# Side-chain swaps in a minibinder against MraZ

The binder covers a patch of MraZ, a transcriptional regulator from Bacteroidota, where strands and loops meet a helix rich in hydrophobic side chains. It is an 83-residue miniprotein that reaches this surface with three helices and a loop.

Target sequence: MTTFIGDYPCKADSKGRIMLPSALKKQMAGAVQDRFVVKKDIFEKCLVLFPFDEWERQIKILRSKINPYNREHNKFLREFYKGTAEITLDGNNRMLIPRRLLEWAGILSGDVILAGQDGRILVLDKNTYESAGMKEDDFASLAEKILGGTPNEMNND

Starting binder: SKMRALMEKVLDTVEARLRALDPNDPAVKALMARANAIRKHVRAGMVSAKNFLVNLEGLMQELRPVEIRQLKERRAKKGGKSS

Modelled complex:
């Protein structure tokens, strides 16, 4: 199973091509895959890049929660797939991201960050990335919740 | 930085929980390697606080089932001497 770690500054050229950093490609558990899916993030103005096997896993999970005879579920599926694009890396490990997706994500200057986020990679504007911050107290509170179910586990000396 | 010190302290807690498990379990070895990789990127300044928490959550989602499975295995070994 692939897990991506690390935040890498990259350049998008005038055609929207971005070279996948070798450090991220090497994290792909043998790196034989050159297929990805890119889509808009549900919550934030950035793109999400899925290795194709991770995309298939996510779609399998989504479909397990869908009643195929429910019209609202089918409408959700159509909206979920809207604006996605399949990408194959070229011989120089570059991916071509559709310009409409880059524009939607506010990636206009060509300065991007590719940030590992578990089984997927975020693609976001460098200035947006650098302006995002978290207070130490907020970090500590969230980390405690993720580590343990009860405060006693974090408070026992 | 202070944020990086906090991240490393969190990883110390993760490693302590992993060291309490059977080190020969392949899942424990994989999780330890994953925690070490996160620490390496933290020390290099190559992970944001938000992305650290996402990676931590993914790691803990895999760690907790291993803890539960090994607890059940210990109980089964104790119960298996009743016959």

The complexes described here are computer models, and every binding outcome is a prediction from them rather than a measurement. Each mutant is built on, and compared with, the best design so far.

## A16S and N55L

Q: Binder Ala16 has no lasting target contact, while Asn55 hydrogen-bonds to the backbone of target Asp118. What do serine and leucine do in their places?

A: Computed binding goes up, making this the best design so far. Ser16 stays clear of the target, while Leu55 rests against target Ile5 and Gln117. Hydrophobic contact probably outweighs the lost hydrogen bond, though neither swap is tested alone.

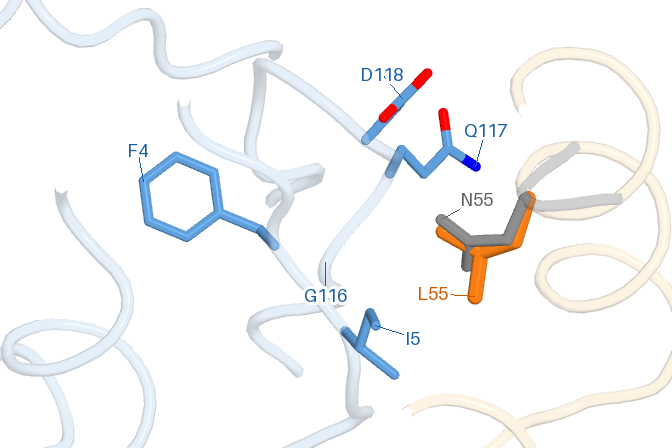
N55L near target Ile5, Gln117 and Asp118, with the old side chain gray, the new one orange and target residues blue. Each close-up shows one of several predicted models, with close polar atoms joined by dashes; the text follows the consensus of the predictions, so the two can differ.

## L6F and E67R

Q: Binder Leu6 lies against target Glu136 and Phe139, and Glu67 against target Met154. How do phenylalanine and arginine fare?

A: The pair is predicted to be damaging. Phe6 keeps both partners, but Arg67 loses Met154, and binder Val10 parts from target Phe139. Either loss could contribute.

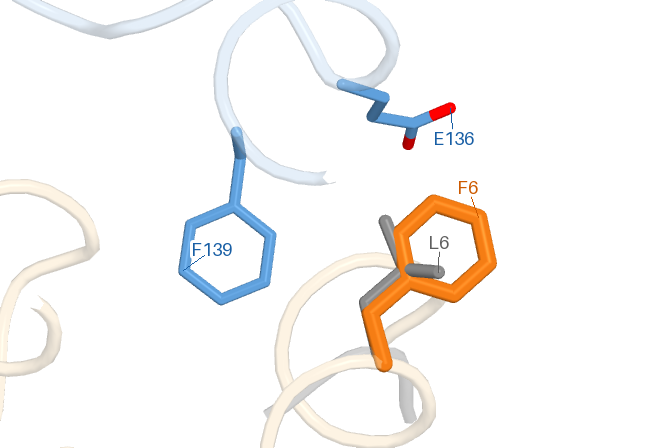
L6F beside target Glu136 and Phe139.

## R64L and R75K

Q: Binder Arg64 hydrogen-bonds to the backbone of target Ile146 and touches Gly149 and Thr150. Arg75 grazes target Glu153. What happens with leucine and lysine?

A: Computed binding is essentially unchanged, and the swaps are not kept. Neither new residue holds on to the target, suggesting that these peripheral contacts add little.

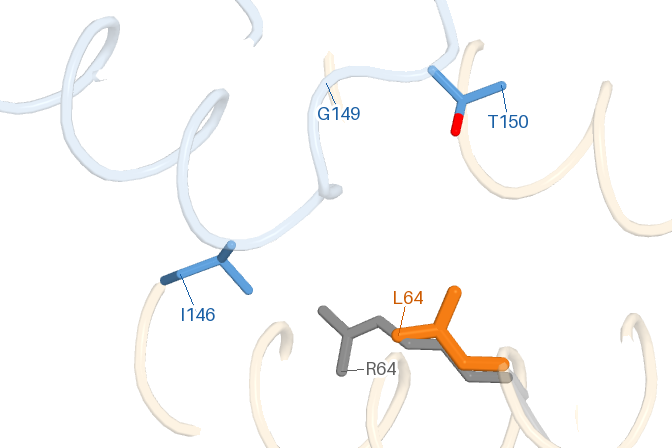
R64L near target Ile146, Gly149 and Thr150.

## M46K

Q: Binder Met46, in the loop, forms a backbone-to-backbone hydrogen bond with target Asp7 and leans on Tyr8. What does lysine change?

A: Computed binding goes down. Lys46 preserves both interactions, so the contacts do not explain the drop.

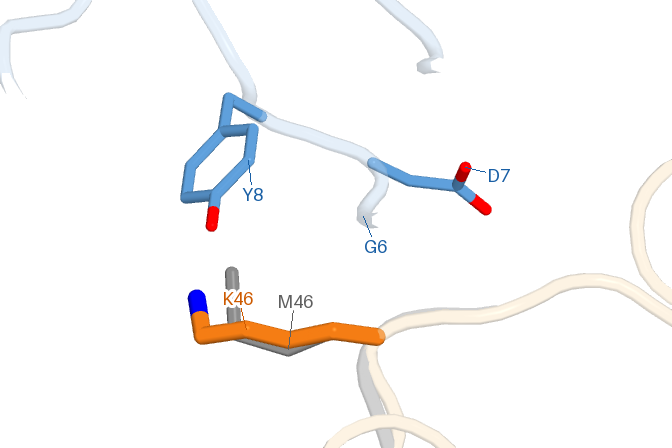
M46K beside target Asp7 and Tyr8.

## K2F and L55K

Q: Binder Lys2 brushes target Glu136, and Leu55 covers target Ile5 and Gln117. What if they become phenylalanine and lysine?

A: Computed binding falls sharply, and the model finds no reliable placement for the binder. A charge beside Ile5 is a plausible cause, but Phe2 may share the blame.

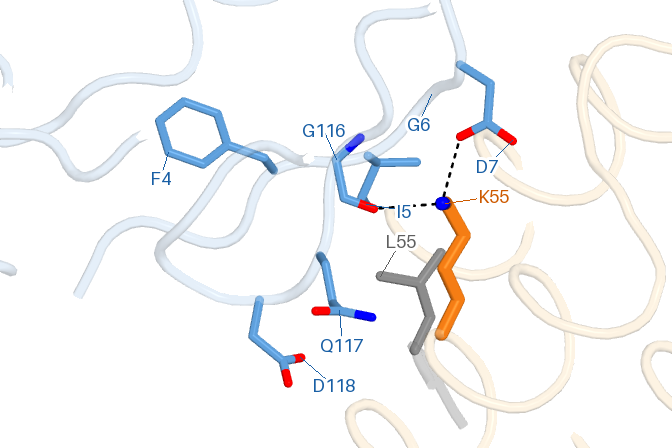
L55K near target Ile5, Gln117 and Asp118.

## S48A

Q: Binder Ser48 touches target Tyr129 and hydrogen-bonds through its backbone to target Asp7. How does alanine compare?

A: The swap is predicted to be tolerated, with no clear gain, so serine stays. Ala48 maintains both contacts, implying that the hydroxyl is dispensable.

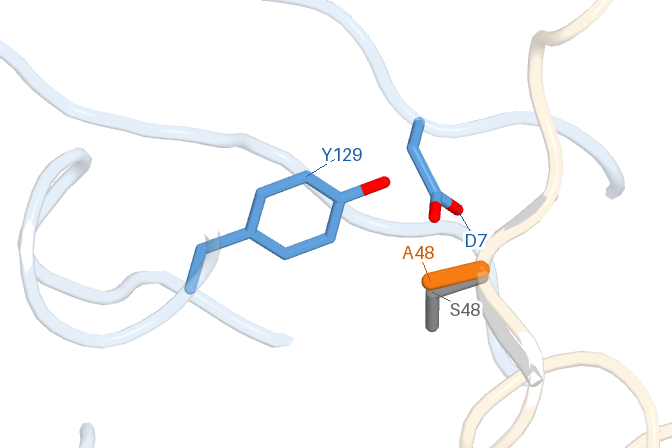
S48A beside target Asp7 and Tyr129.

## N51S

Q: Binder Asn51, on helix 3, hydrogen-bonds to target Asp7 and Gln117. What does the shorter serine do?

A: Computed binding goes up substantially, giving a new best design so far. Ser51 bonds to the same partners. A small hydroxyl side chain probably satisfies them with less crowding than an amide.

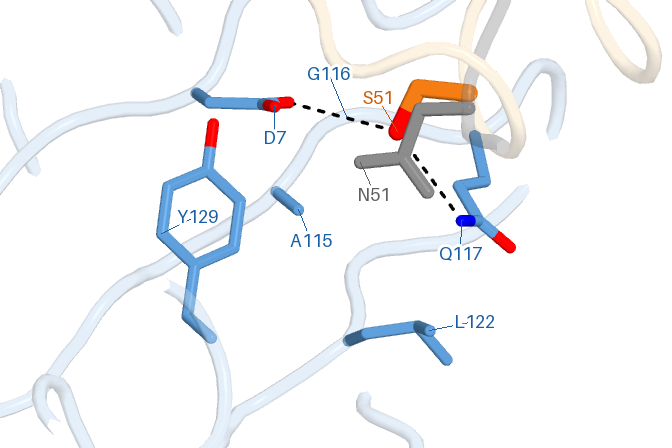
N51S among target Asp7, Gln117 and Tyr129.

## M46K alongside Ser51

Q: Binder Met46 still meets target Asp7 and Tyr8. How does lysine fare now that the binder carries Ser51?

A: This time it is predicted to be tolerated, without improving the design, and methionine stays. The contacts again survive, as a backbone bond needs no particular side chain. They do not reveal why the two outcomes differ.

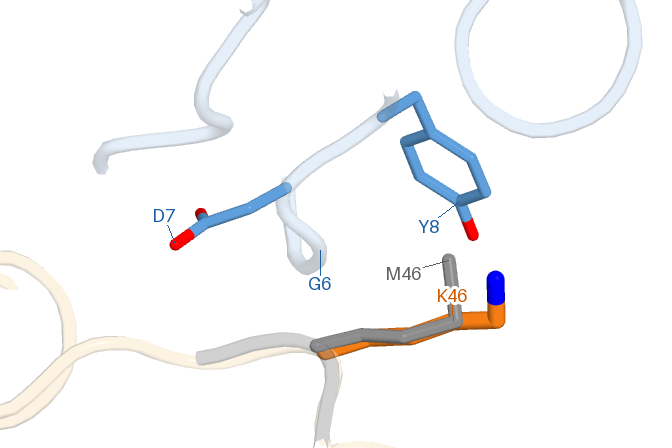
M46K near target Gly6, Asp7 and Tyr8.

## L6F and V47Y

Q: Binder Leu6 contacts target Glu136 and Phe139, while Val47 skims target Asp7. What do phenylalanine and tyrosine bring?

A: They are predicted to be severely damaging. Phe6 trades Glu136 for target Ala140, and Tyr47 only brushes target Asp7 and Tyr129. Binder Val10 again loses target Phe139, hinting that the ring at position 6 disturbs its neighbors.

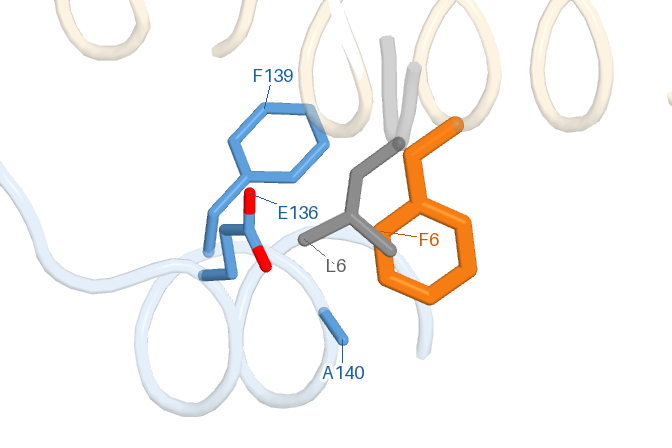
L6F near target Glu136, Phe139 and Ala140.

## S48V and M60W

Q: Binder Ser48 meets target Asp7 and Tyr129, and Met60 lies across target Ile146 and Leu147. What follows from valine and tryptophan?

A: Computed binding drops steeply. Both retain their partners, and Trp60 adds a hydrogen bond to the Ile146 backbone. However, binder Val10 and Arg17 lose target Leu147, and binder Arg64 loses its bond to Ile146. The bulky indole may push these neighbors away, although Val48 could also matter.

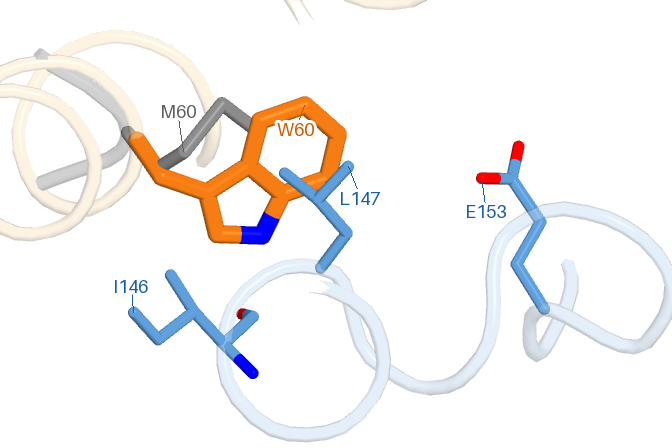
M60W beside target Ile146, Leu147 and Glu153.

## S48N and V54A

Q: Binder Ser48 contacts target Asp7 and Tyr129, while Val54 touches target Gln117. How do asparagine and alanine perform?

A: Together they are predicted to be advantageous, and this mutant becomes the best design so far. Both keep the existing contacts, which leaves the gain unexplained. A smaller residue may sit more comfortably against Gln117, but neither swap can be credited alone.

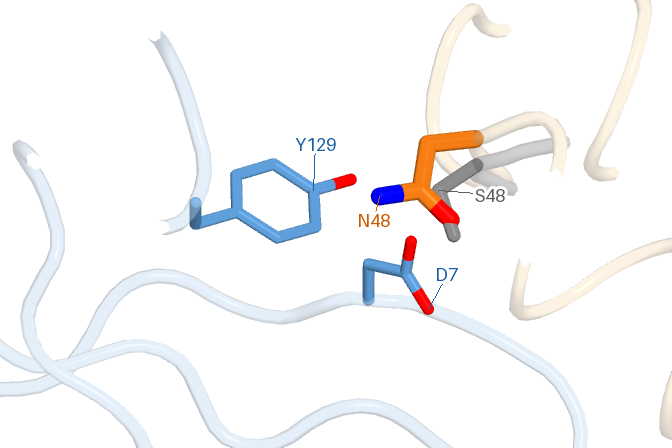
S48N beside target Asp7 and Tyr129.

## M3A and L6F

Q: Binder Met3 and Leu6 both rest against target Glu136 and Phe139. What if the first shrinks to alanine and the second grows to phenylalanine?

A: Computed binding goes down. Ala3 scarcely reaches Phe139, while Phe6 touches target Phe139, Ala140 and Ala143. Binder Val10 loses Phe139 too, so the ring apparently cannot make up for the thinner coverage around it.

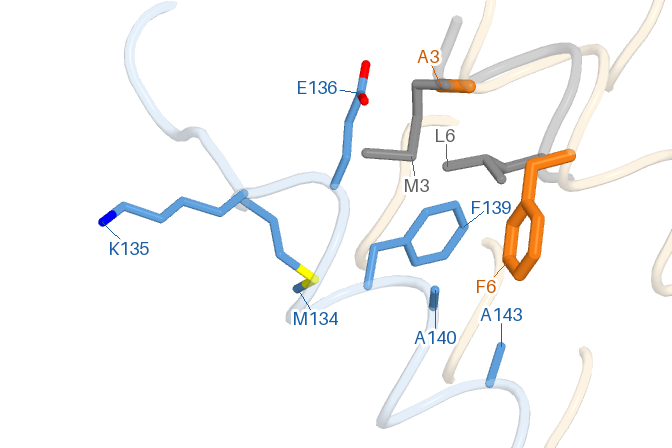
L6F and M3A near target Glu136, Phe139, Ala140 and Ala143.

## L6I and R34Y

Q: Binder Leu6 touches target Glu136 and Phe139. Arg34, on helix 2, now touches target Thr3. What do isoleucine and tyrosine do?

A: The combination is predicted to be damaging. Ile6 keeps its partners, and Tyr34 adds contact with target Ile5 and a hydrogen bond to Asp118. Yet binder Val10, Ile38 and Glu57 lose target Phe139, Ile5 and Ile146, respectively. The new contacts seem to come at the expense of established ones.

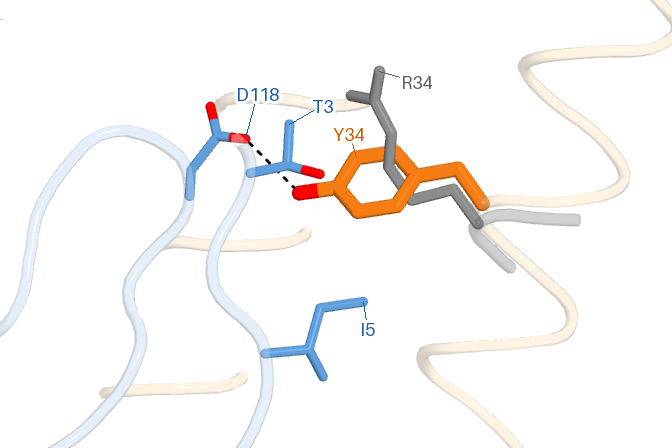
R34Y near target Thr3, Ile5 and Asp118.

## I38F

Q: Binder Ile38 nestles against target Ile5. How does phenylalanine compare?

A: Computed binding goes down by a large margin. Phe38 still touches Ile5, but binder Val10 loses target Phe139 and binder Leu55 loses target Asp118. The ring may be too bulky to leave the surrounding helices properly seated.

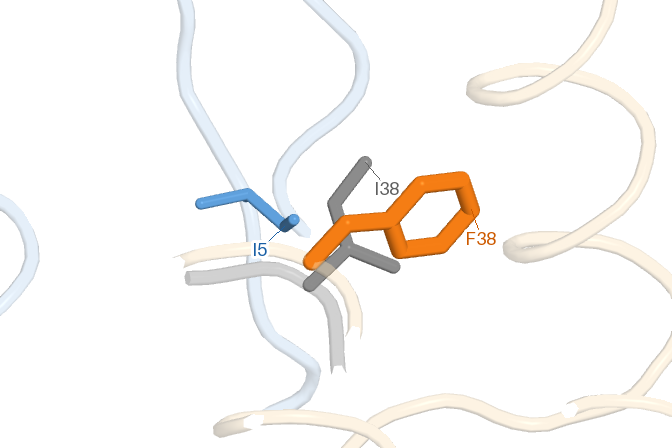
I38F beside target Ile5.

## V10E and S51Y

Q: Binder Val10 touches target Phe139 and Leu147, while Ser51 hydrogen-bonds to target Asp7 and Gln117. What happens with glutamate and tyrosine?

A: The mutant is predicted to be highly damaging. Glu10 places a charge among target Phe139, Ala143 and Leu147. Tyr51 gives up the hydrogen bonds to lie against target Gln117, Leu122 and Tyr129, and binder Ala54 and Leu55 lose contacts. Both charge burial and crowding are plausible costs.

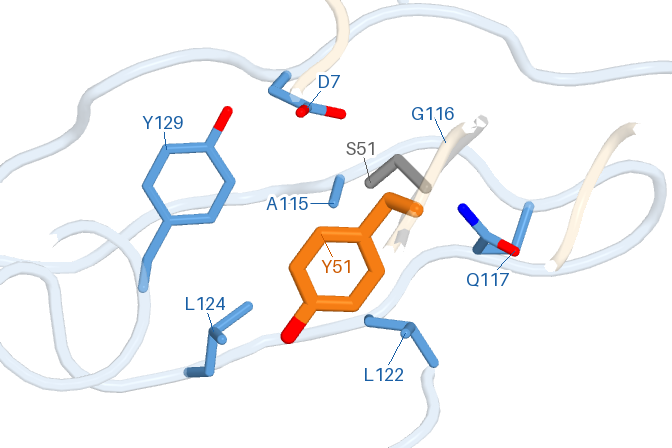
S51Y among target Asp7, Gln117, Leu122 and Tyr129.

## V47N and S51N

Q: Binder Val47 lightly touches target Gly6 and Asp7, and Ser51 bonds to target Asp7 and Gln117. What if both become asparagine?

A: Computed binding falls a long way. Asn47 only grazes Asp7, while Asn51 bonds to Asp7 and the backbone of target Gly116. Binder Met46 and Asn48 lose their backbone bonds to Asp7, suggesting a disturbed loop. Undoing N51S probably contributes, given its earlier effect alone.

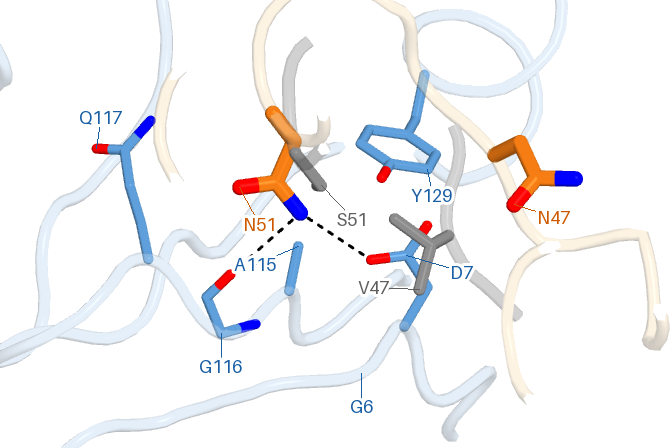
S51N and V47N near target Gly6, Asp7, Gly116 and Gln117.

## V47A and N48D

Q: Binder Val47 skims target Gly6 and Asp7, while Asn48 touches target Tyr129 and bonds through its backbone to Asp7. How do alanine and aspartate fare?

A: Computed binding drops heavily, and the modeled binding position becomes uncertain. Asp48 may repel target Asp7, or Ala47 may support the loop less well.

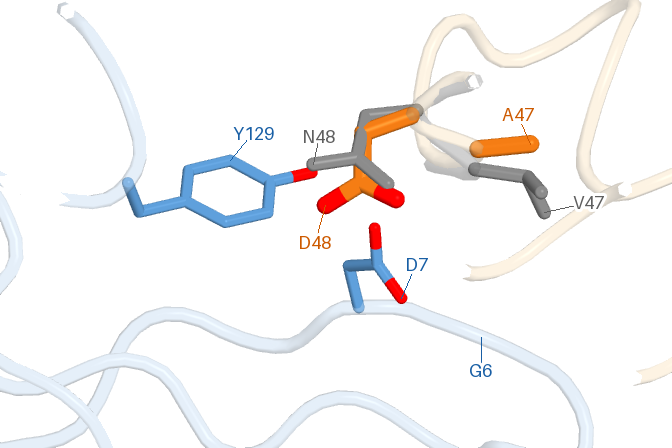
N48D and V47A, laid onto the earlier design's pose, near target Gly6, Asp7 and Tyr129.

## V47L and L53F

Q: Binder Val47 brushes target Gly6 and Asp7. Leu53 sits among target Met134, Phe139, Leu142, Ala143 and Ile146. What do leucine and phenylalanine change?

A: Computed binding goes down. Leu47 rests on Gly6 and Phe53 keeps its partners, but binder Met3, Ile38 and Leu56 lose target Glu136, Ile5 and Ala143, respectively. The larger side chains may nudge the helices out of place.

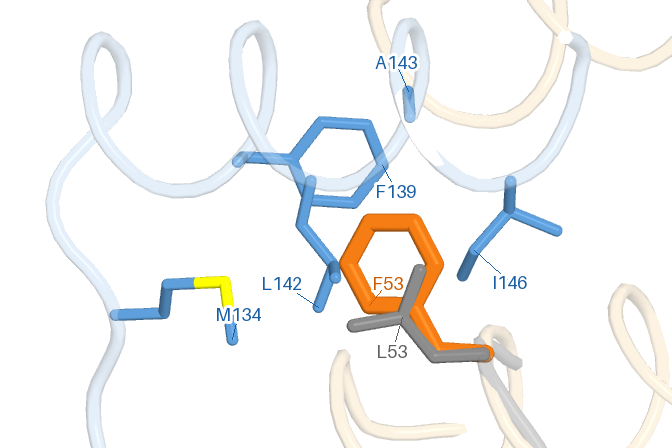
L53F among target Met134, Phe139, Leu142, Ala143 and Ile146.

## I38K

Q: Binder Ile38 contacts target Ile5. What does lysine do there?

A: It is predicted to be very damaging. Lys38 makes no lasting target contact and the binder shifts, with its Val10, Arg34 and His41 losing contacts despite a new salt bridge from binder Arg4 to target Glu130. Taken with I38F, this suggests that the site needs a compact hydrophobic residue.

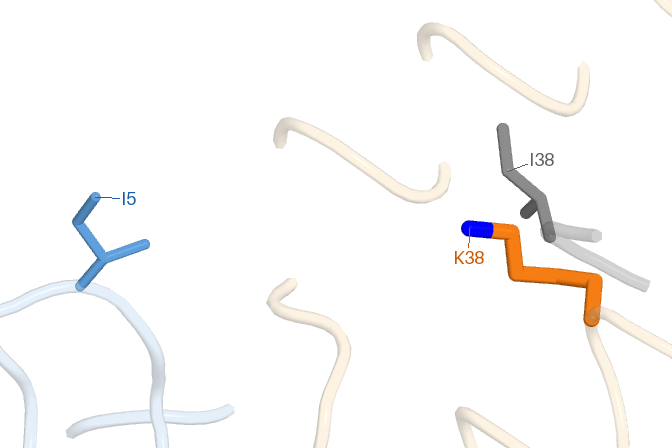
I38K beside target Ile5.

## The resulting design

The best design overall carries A16S, S48N, N51S, V54A and N55L. Its interface is modeled with confidence, and its computed binding is far above that of the starting design.

Final binder: SKMRALMEKVLDTVESRLRALDPNDPAVKALMARANAIRKHVRAGMVNAKSFLALLEGLMQELRPVEIRQLKERRAKKGGKSS

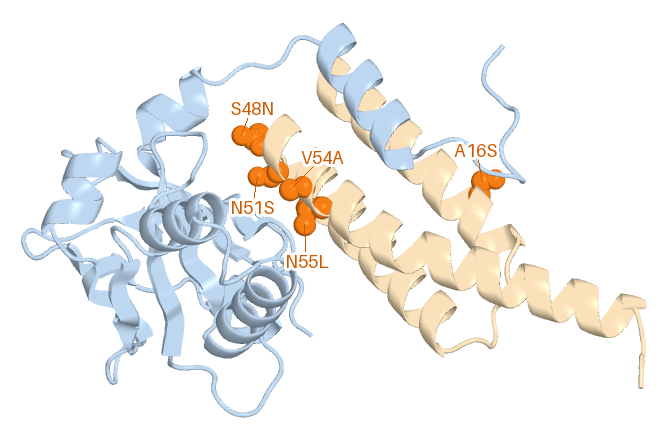
The final complex, with the target pale blue, the binder pale orange and side chains that differ from the start as orange spheres.

## What MraZ wants from a binder

The predictions favor nonaromatic hydrophobic side chains at binder positions 3, 6, 10, 53, 56 and 60, joining Met7 and Phe52 to cover target Phe139, Ala143, Ile146 and Leu147. Mutants with new rings at 6, 53 or 60, or a charge at 10, all compute worse, though each carries a second swap. Beside target Ile5, the models prefer isoleucine at 38, where phenylalanine and lysine each cost heavily, and leucine at 55.

Around target Asp7 and Gln117, the clearest predicted gain comes from a small hydrogen-bonding serine at binder position 51. Asn48 and Ala54 are favored as a pair. The predictions also favor keeping Val47, preserving the loop's backbone bonds to Asp7 and avoiding a negative charge at 48, while the binder's Arg64 and Arg75 appear replaceable. Above all, they argue against extra bulk that gains a contact while displacing its neighbors.